The target is the small subunit of molybdopterin synthase.

Target sequence: MATVNFLGPINKKSISVTCSSLKELKEFLSEDKDLKEWLSLCAVAVNDKIVSSLDIKLKDDDVVNLLPPVSGG

Starting minibinder: SFLSDKSKKKALKYAQYAIIYLVLAGKRKKARKFASKIFGGSDKEFDEMTKDADSELAEFLKNASDEELEVFEAWKRVIPKSIADQ

The predicted pose of the binder on its target:
């Protein structure tokens, strides 16, 4: 199972998922209206490597971090 | 979507303090490579973003919430790793 961390102001507990790709993960998380809004704003890292495609496969023990915008500026 | 071009530009905006951190730590080439590879942009745009690096990072760290620091610390891990895995 992959772990999903919701950083900073998202303020949600980490979850474990059985999704096989970022596309499936996006669809799963979009069932929660609050998360759906955050997903449009976040950068995504898998194992601390930034990703730019939903075609990325997820493996067991992968760590997905959602990096939301912060008001720093 | 997660990874639209709009989201990439927003991510660079929010990653800027970690990019500035790397510049101040003497890792300017790595910071430039990350910004160029992931978000695009010219050397001029990078120079503008980093020209007041000392004062901008100090002000951010002085005022940052725990939530902002958590995201900043994550970017400090992400930037070097994203470069290394070409």
């Amino acid at each position: 199972m992959a772990t999903v961390n919701f950083l900073g102001p998202i303020n949600k507990k980490s979850i474990s998922v059985t999704c096989s790709s970022l596309k499936e993960l996006k669809e799963f998380l979009s069932e929660d209206k609050d998360l759906k809004e955050w997903l449009s704003l976040c950068a995504v890292a898998v194992n601390d490597k930034i990703v730019s495609s939903l075609d990325i496969k997820l493996k067991d023990d992968d760590v997905v971090n959602l990096l939301p915008p912060v008001s720093g500026g | 979507s997660f990874l639209s071009d709009k989201s990439k530009k927003k991510a660079l905006k929010y990653a800027q303090y970690a990019i500035i951190y790397l510049v101040l730590a003497g890792k300017r080439k790595k910071a430039r490579k990350f910004a160029s590879k992931i978000f695009g942009g010219s050397d001029k745009e990078f120079d503008e973003m980093t020209k007041d690096a000392d004062s901008e990072l100090a002000e951010f760290l002085k005022n940052a919430s725990d939530e902002e620091l958590e995201v900043f610390e994550a970017w400090k891990r992400v930037i070097p790793k994203s470069i290394a895995d070409q």

All structures and binding changes here come from a computational model that evaluates predicted interfaces; none is measured.

The first design makes two replacements in the binder, L3M and R77N. Leu3, in the N-terminal loop, rests against the target's Val51 and Ser52, while Arg77, in helix 5, forms a salt bridge with the target's Asp48. The pair is predicted to weaken binding, so the starting sequence remains the current lead. The variant cannot be placed reliably on the target, which leaves its contacts unknown. Losing the charge pair may matter, but the two replacements cannot be separated.

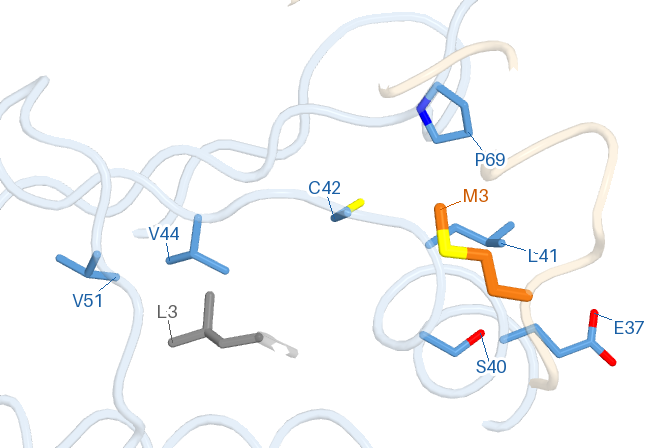
L3M overlaid on the earlier pose, with the old side chain in gray, the new one in orange and target residues, including Leu41, Cys42 and Val51, in blue. In every panel, a dashed line is a polar contact in that particular model; the text goes by what most predictions agree on, which may be fewer bonds.

Next come F2Y and A11L. The binder's Phe2, in the loop, touches target residues Lys26, Leu39, Val44 and Leu54, and Ala11, in helix 1, only grazes the target's Ala43. This design is predicted to bind far more tightly and becomes the current lead. Tyr2 hydrogen-bonds to the target backbone at Val44 and Val51 and lies along the stretch from Val51 to Leu54, while Leu11 reaches the target's Ala43, Pro68 and Pro69. Contacts also appear elsewhere, including one between binder Phe34 and target Ile50. Leucine plausibly fills nonpolar space that alanine leaves empty, though either replacement could supply the gain.

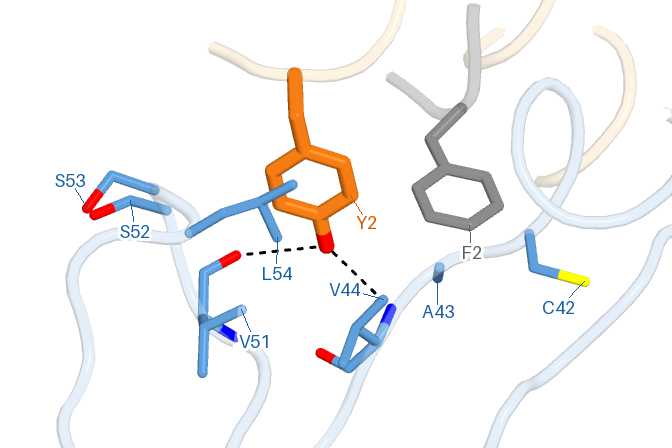
F2Y, with the old binder overlaid on the new pose, near target Val44 and Val51 to Leu54.

K81D reverses the charge of a helix 5 lysine that forms a salt bridge with the target's Asp48. The calculation strongly disfavors it, and Lys81 stays. Asp81 makes no lasting contact, and the binder's Tyr2 loses its hold on target Val51 and Ser53. Repulsion between neighboring carboxylates is a likely cause, perhaps shifting the binder enough to disturb its distant loop.

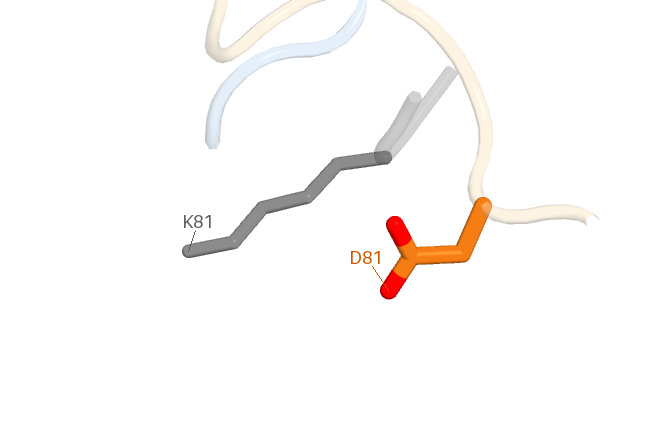
K81D, with the old binder overlaid on the new pose and no target residue close enough to be drawn.

I20N puts a polar amide in place of a helix 1 isoleucine that has no stable contact with the target. It is predicted to improve binding and joins the current lead. Asn20 does not engage the target either, so the contacts do not explain the gain.

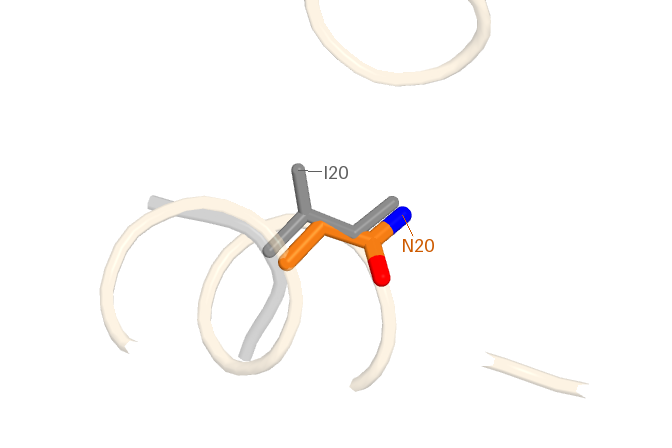
I20N, with no target residue near enough to show.

In helix 5, V78I enlarges a side chain that sits against the target's Asp48 and Ile50. Predicted binding is about the same, and Val78 is retained. Ile78 additionally reaches target Ala45 and Leu67, but the binder's Ala74 loses its own contact with Leu67. The larger residue may simply redistribute the packing.

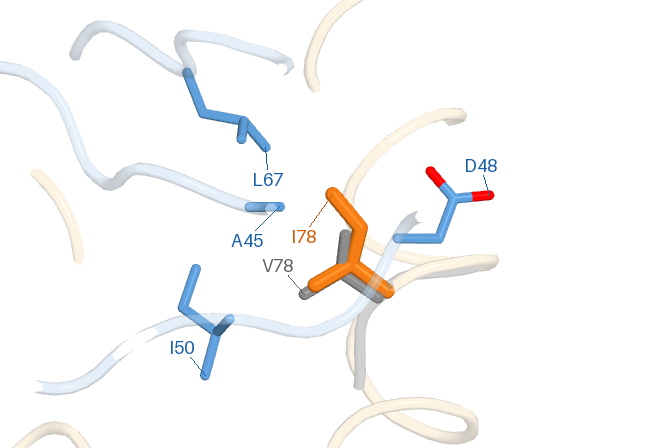
V78I among target Ala45, Asp48, Ile50 and Leu67.

The next design combines S7A, G41V and S82T. Ser7 in helix 1 and Ser82 in helix 5 hydrogen-bond to the target backbone at Ser40 and Ile50, respectively, while the binder's Gly41 lies in a loop without steady target contact. Together the replacements are predicted to strengthen binding, and all three are carried forward. Ala7 trades its hydrogen bond for contact with target Leu41, Thr82 keeps the bond to Ile50, and the binder's Val41 stays out of the interface. Alanine's nonpolar surface and preference for helices may help, but its share is unknown.

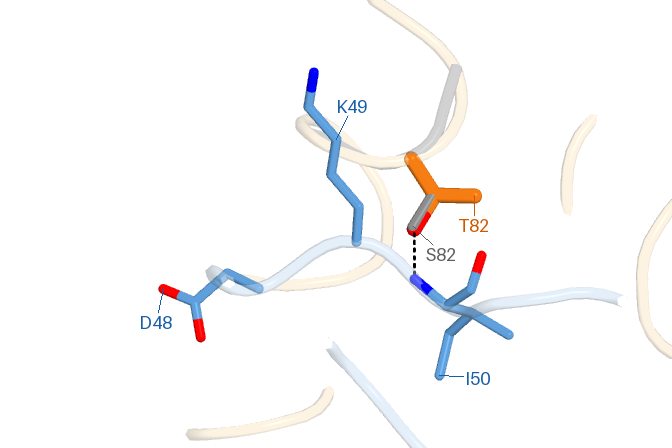
S82T beside target Asp48, Lys49 and Ile50.

K81R exchanges the lysine paired with target Asp48 for another positive residue. The calculation shows no clear preference, so the current lead stands. Arg81 still touches Asp48 but forms no salt bridge, which suggests that this particular bridge contributes little.

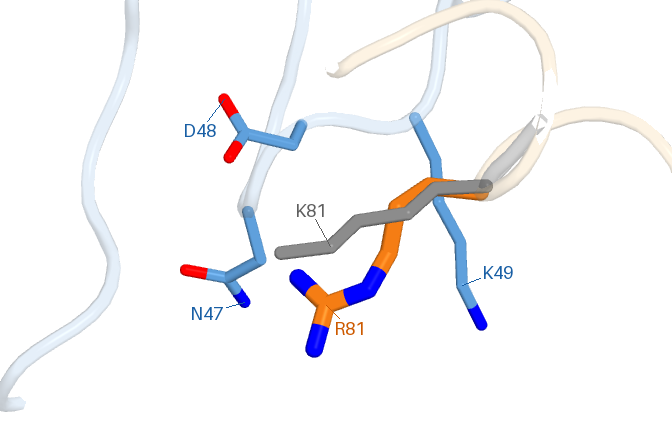
K81R near target Asn47, Asp48 and Lys49.

L3E, L11S and T82S are tried together. In the current lead, Leu3 touches the target's Leu41 and Cys42, Leu11 covers its Ala43, Pro68 and Pro69, and Thr82 bonds to its Ile50 backbone. The combination is predicted to impair binding severely and is dropped. Glu3 has no stable partner, Ser11 only brushes target Leu41, and the binder's Tyr2 loses its hydrogen bonds to the target backbone. Since Ser82 keeps its bond and was present in earlier leads, the likelier cause is the exchange of one or both leucines for polar residues that cannot reproduce their packing.

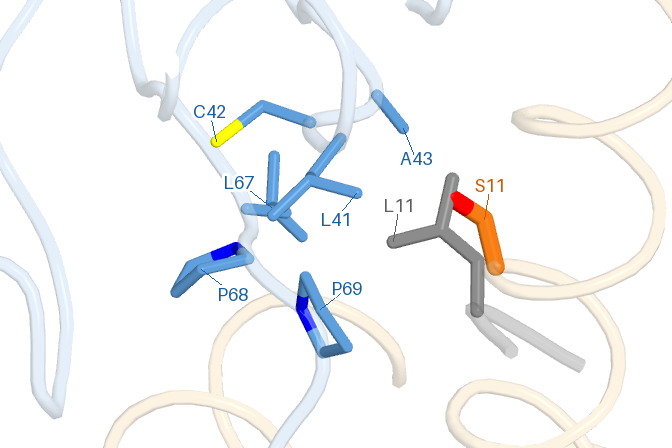
L11S with target Leu41, Ala43, Pro68 and Pro69 nearby.

Y14I and L22M both fall in helix 1, where Tyr14 leans on the target's Val70 and Leu22 has no regular target contact. The design is favored by the calculation and becomes the current lead. Ile14 also meets Val70, and Met22 remains outside the interface. A compact aliphatic side chain may suit the valine better than a ring does, but the unchanged partners give no clear explanation, and neither replacement is tested alone.

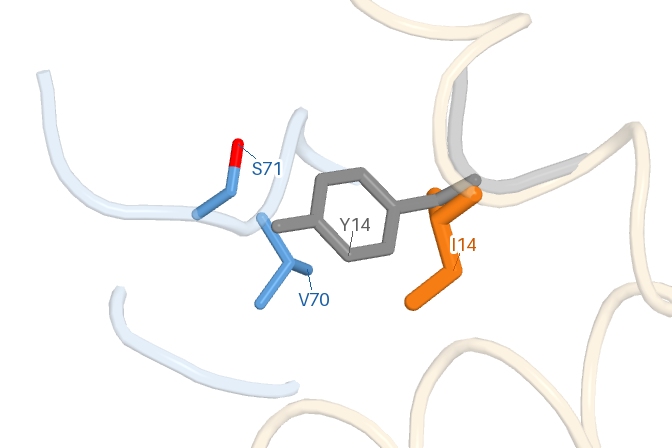
Y14I next to target Val70 and Ser71.

K81L removes the charge from the lysine that bridges to target Asp48. Binding is predicted to be essentially unchanged, and the replacement is not adopted. Leu81 lies against Asp48 with no possibility of a salt bridge. This supports the inference that K81D suffers from the negative charge it introduces more than from the positive charge it removes.

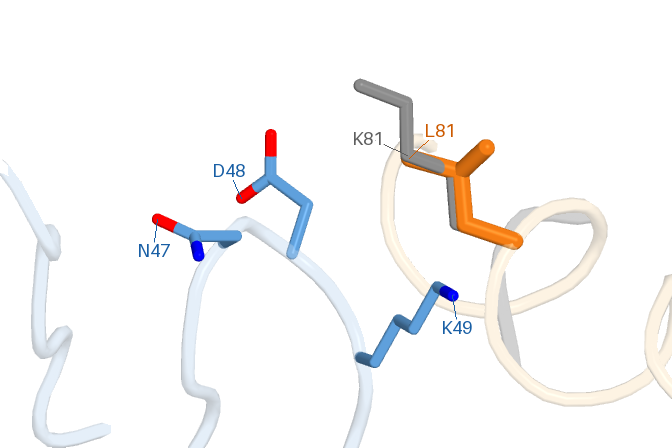
K81L beside target Asn47, Asp48 and Lys49.

Another design pairs L11Q with K81R, altering the leucine on the target's Ala43, Pro68 and Pro69 and the lysine at its Asp48. The modelled binding hardly moves, so neither is kept. Gln11 retains contact with Pro69 and hydrogen-bonds to the target backbone at Leu41 and Leu67. Arg81 again touches Asp48, and the binder's Glu68 gains a bond to the backbone of target Gly72. Position 11 can thus accept a polar residue, perhaps because glutamine, unlike serine, is long enough to make up for lost packing with hydrogen bonds.

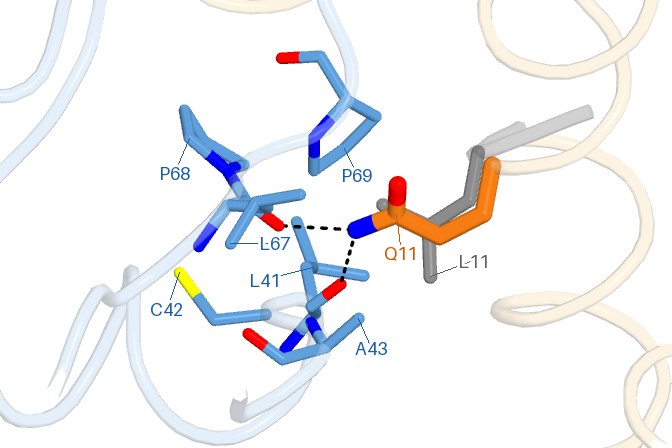
L11Q among target Leu41, Ala43, Leu67 and Pro69.

Q16K, I38L and E68Q span three helices. Gln16 in helix 1 has no steady target partner, Ile38 in helix 2 touches target Ile50, and Glu68 in helix 5 touches target Val70. The design is predicted to bind about as well as the current lead, which stays in place. Lys16 makes no lasting contact, Leu38 preserves the Ile50 contact, and Gln68 keeps Val70 while bonding to the target backbone at Ser71 and Gly72. Hydrogen bonds near a chain end may bring little because they compete with water and restrain a flexible segment.

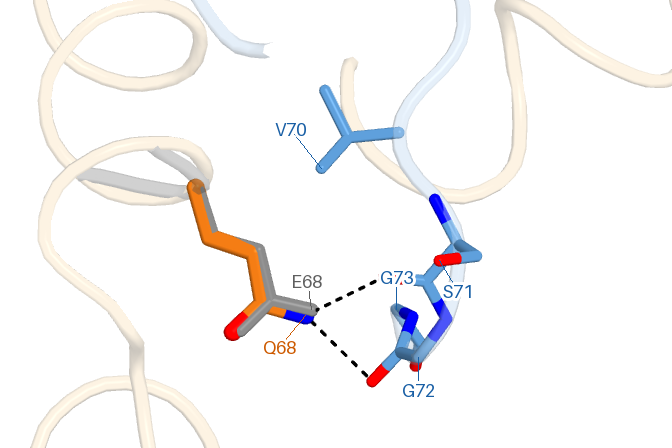
E68Q alongside target Val70, Ser71, Gly72 and Gly73.

I14V shortens the binder residue on target Val70, and E70P accompanies it, replacing a helix 5 glutamate that touches target Leu7 and bonds to the backbone of Gly8. The calculation is indifferent to the pair, and the current lead is unchanged. Val14 still reaches Val70, whereas Pro70 only skims Leu7 and Gly8. The glutamate's interactions appear dispensable here, and proline may be tolerated because it lies early in the helix.

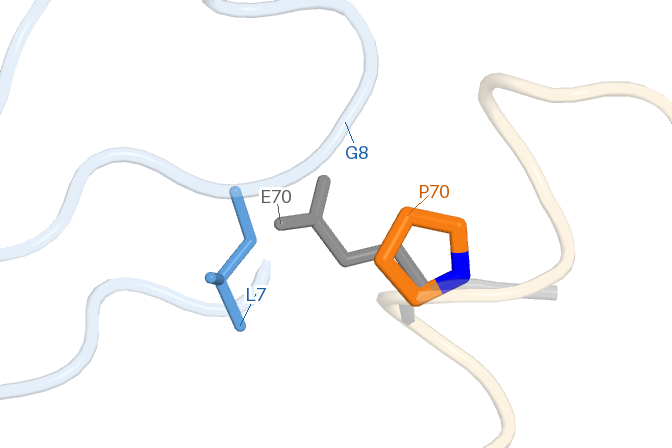
E70P near target Leu7 and Gly8.

I14V is then combined with K81T, changing the binder's contacts with target Val70 and Asp48. Predicted binding stays level, and neither replacement is carried forward. Val14 keeps its partner, while Thr81 touches target Asp48 and Lys49 without a salt bridge. As with leucine, an uncharged residue seems sufficient at position 81.

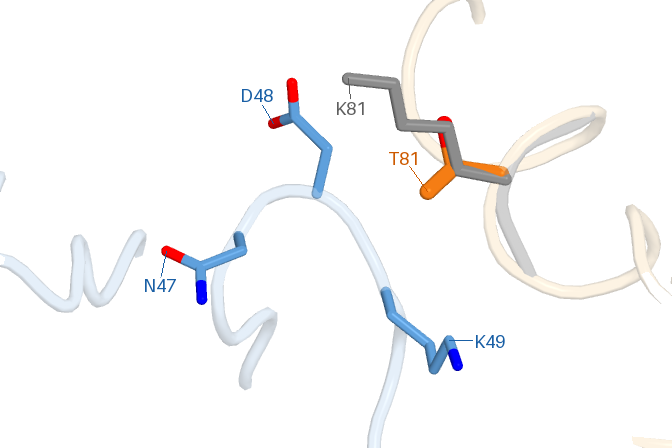
K81T with target Asn47, Asp48 and Lys49.

The following design carries I38S, E67Q and E68K. Ile38 rests on the target's Ile50, Glu67 in helix 5 on its Gly8 and Pro9, and Glu68 on its Val70. This set is predicted to weaken binding greatly and is discarded. No dependable arrangement of the complex emerges, so new contacts cannot be assigned. Serine would remove hydrophobic cover from Ile50 that both isoleucine and leucine provide, but the charge changes at binder positions 67 and 68 could also be responsible.

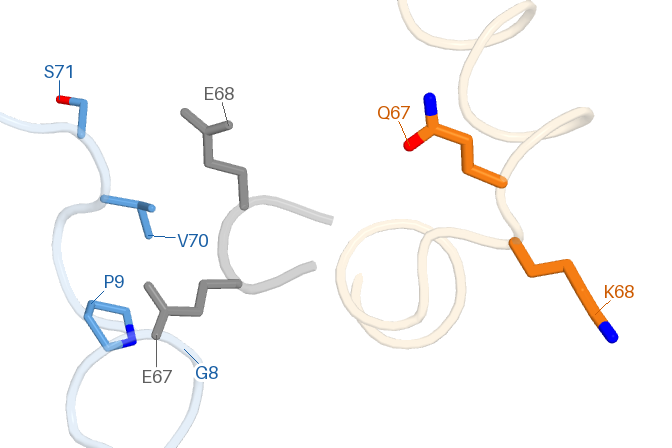
E67Q and E68K overlaid on the earlier pose, near target Gly8, Pro9, Val70 and Ser71.

L11Q and E68Q return, now with T82N. The original residues contact the target at Ala43, Pro68 and Pro69 (Leu11), at Val70 (Glu68) and at the Ile50 backbone (Thr82). The design is predicted to bind much more weakly, so the current lead holds. Gln11 bonds to the target backbone as before, Gln68 bonds to Ser71, and Asn82 bonds to Asp48 and Ile50. However, the binder's Tyr2, Ala7 and Phe34 lose contact with target Leu54, Leu41 and Ile50, respectively. Both glutamines are tolerated in other designs, so suspicion falls on Asn82 or on the combination. The added hydrogen bonds apparently fail to repay the packing lost elsewhere.

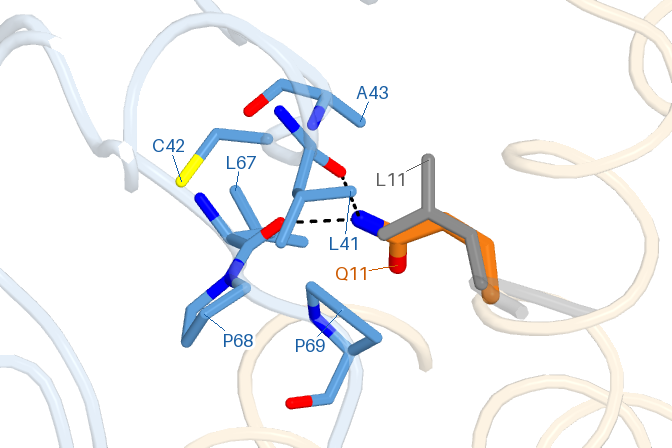
L11Q near target Leu41 to Ala43 and Leu67 to Pro69.

Y2L replaces the loop tyrosine that bonds to the target backbone at Val44 and Val51 and lies along Val51 to Leu54. Little change in binding is predicted, and Tyr2 stays. Leu2 gives up the hydrogen bonds and the Val44 contact but still covers Val51 to Leu54. Packing along this stretch may therefore matter more than the tyrosine's hydrogen bonds.

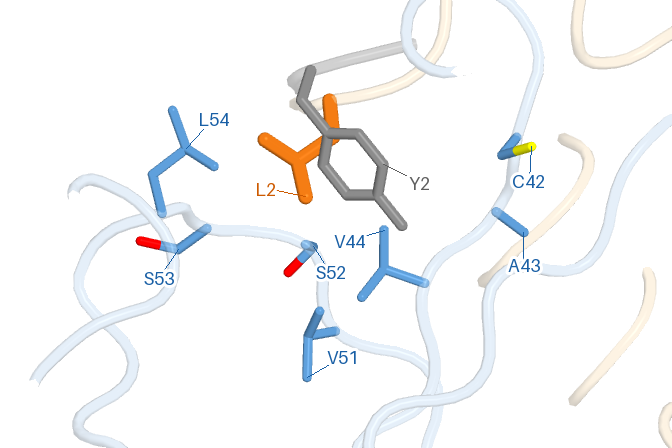
Y2L beside target Val44, Val51, Ser52, Ser53 and Leu54.

Y2L is also tried with K33R, coupling the same loop replacement to one at a helix 2 lysine with no consistent target contact. The calculation rates this about equal to the current lead, and neither is adopted. Leu2 again follows target Val51 to Leu54, and Arg33 finds no partner, so the arginine appears to add nothing.

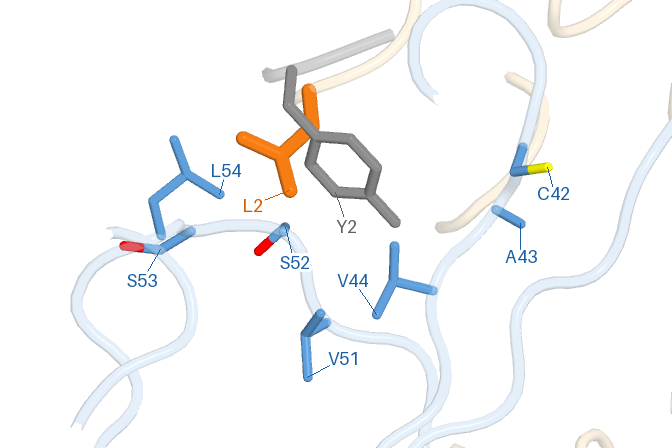
Y2L near target Cys42 to Val44 and Val51 to Leu54.

A7E and E68K put a negative charge where alanine touches target Leu41 and a positive one where glutamate touches target Val70. Predicted binding is much the same, leaving the current lead in place. Glu7 makes only glancing contact with target Ser40 and Leu41, and the binder's Lys10 loses target Pro69. Lys68 meanwhile touches target Val70 and Gly72 and bonds to the Ser71 backbone. The effects may be small or may cancel. Either way, E68K alone looks an unlikely explanation for the large predicted loss when it accompanies I38S and E67Q.

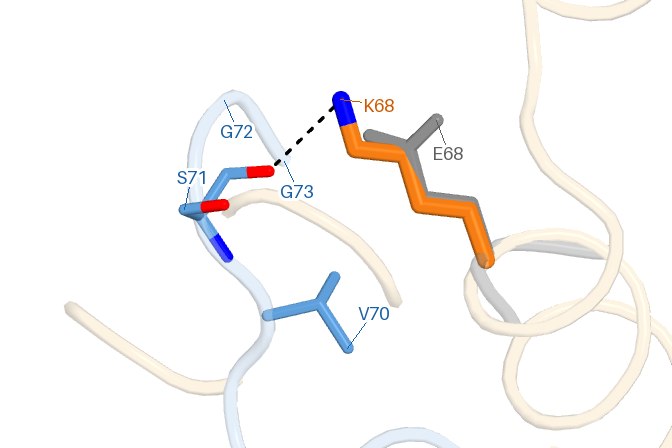
E68K alongside target Val70 to Gly73.

The best design overall carries F2Y, S7A, A11L, Y14I, I20N, L22M, G41V and S82T. It is predicted to bind far more tightly than the starting minibinder, and its interface is modelled with confidence.

Final sequence: SYLSDKAKKKLLKIAQYAINYMVLAGKRKKARKFASKIFGVSDKEFDEMTKDADSELAEFLKNASDEELEVFEAWKRVIPKTIADQ

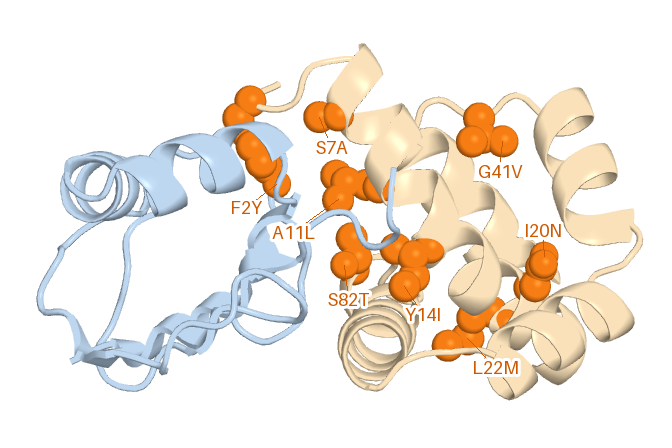
The final complex, with the target in pale blue, the binder in pale orange and the side chains that differ from the start as orange spheres.

The predictions favor a binder that covers this target's nonpolar surface from its N-terminal loop and helices 1, 2 and 5. Binder position 2 suits a large side chain, tyrosine or leucine, along target Val51 to Leu54. Leucine at 3 and alanine at 7 meet the target around Leu41 to Ala43. Position 11 appears to need reach toward target Pro69, supplied by leucine or by a hydrogen-bonding glutamine, and position 14 suits isoleucine or valine against target Val70.

The target's Ile50 is surrounded by the binder's hydrophobic Phe34, Ile38, Trp75 and Val78, with threonine or serine at 82 bonding to its backbone. The binder's Val71 and Ala74 extend the nonpolar face toward target Leu7, Leu67 and Pro68, although their importance, like that of Phe34 and Trp75, is inferred from contacts alone. Opposite target Asp48, the favored designs keep Arg77, and position 81 accepts either positive or neutral residues.

The clearest thing to avoid is aspartate at binder position 81. The calculation also disfavors combinations that put glutamate at 3 and serine at 11, serine at 38, or asparagine at 77 or 82, though none of these is isolated. Overall, the predictions favor preserving broad hydrophobic packing, and give little reward for extra hydrogen bonds at its edges.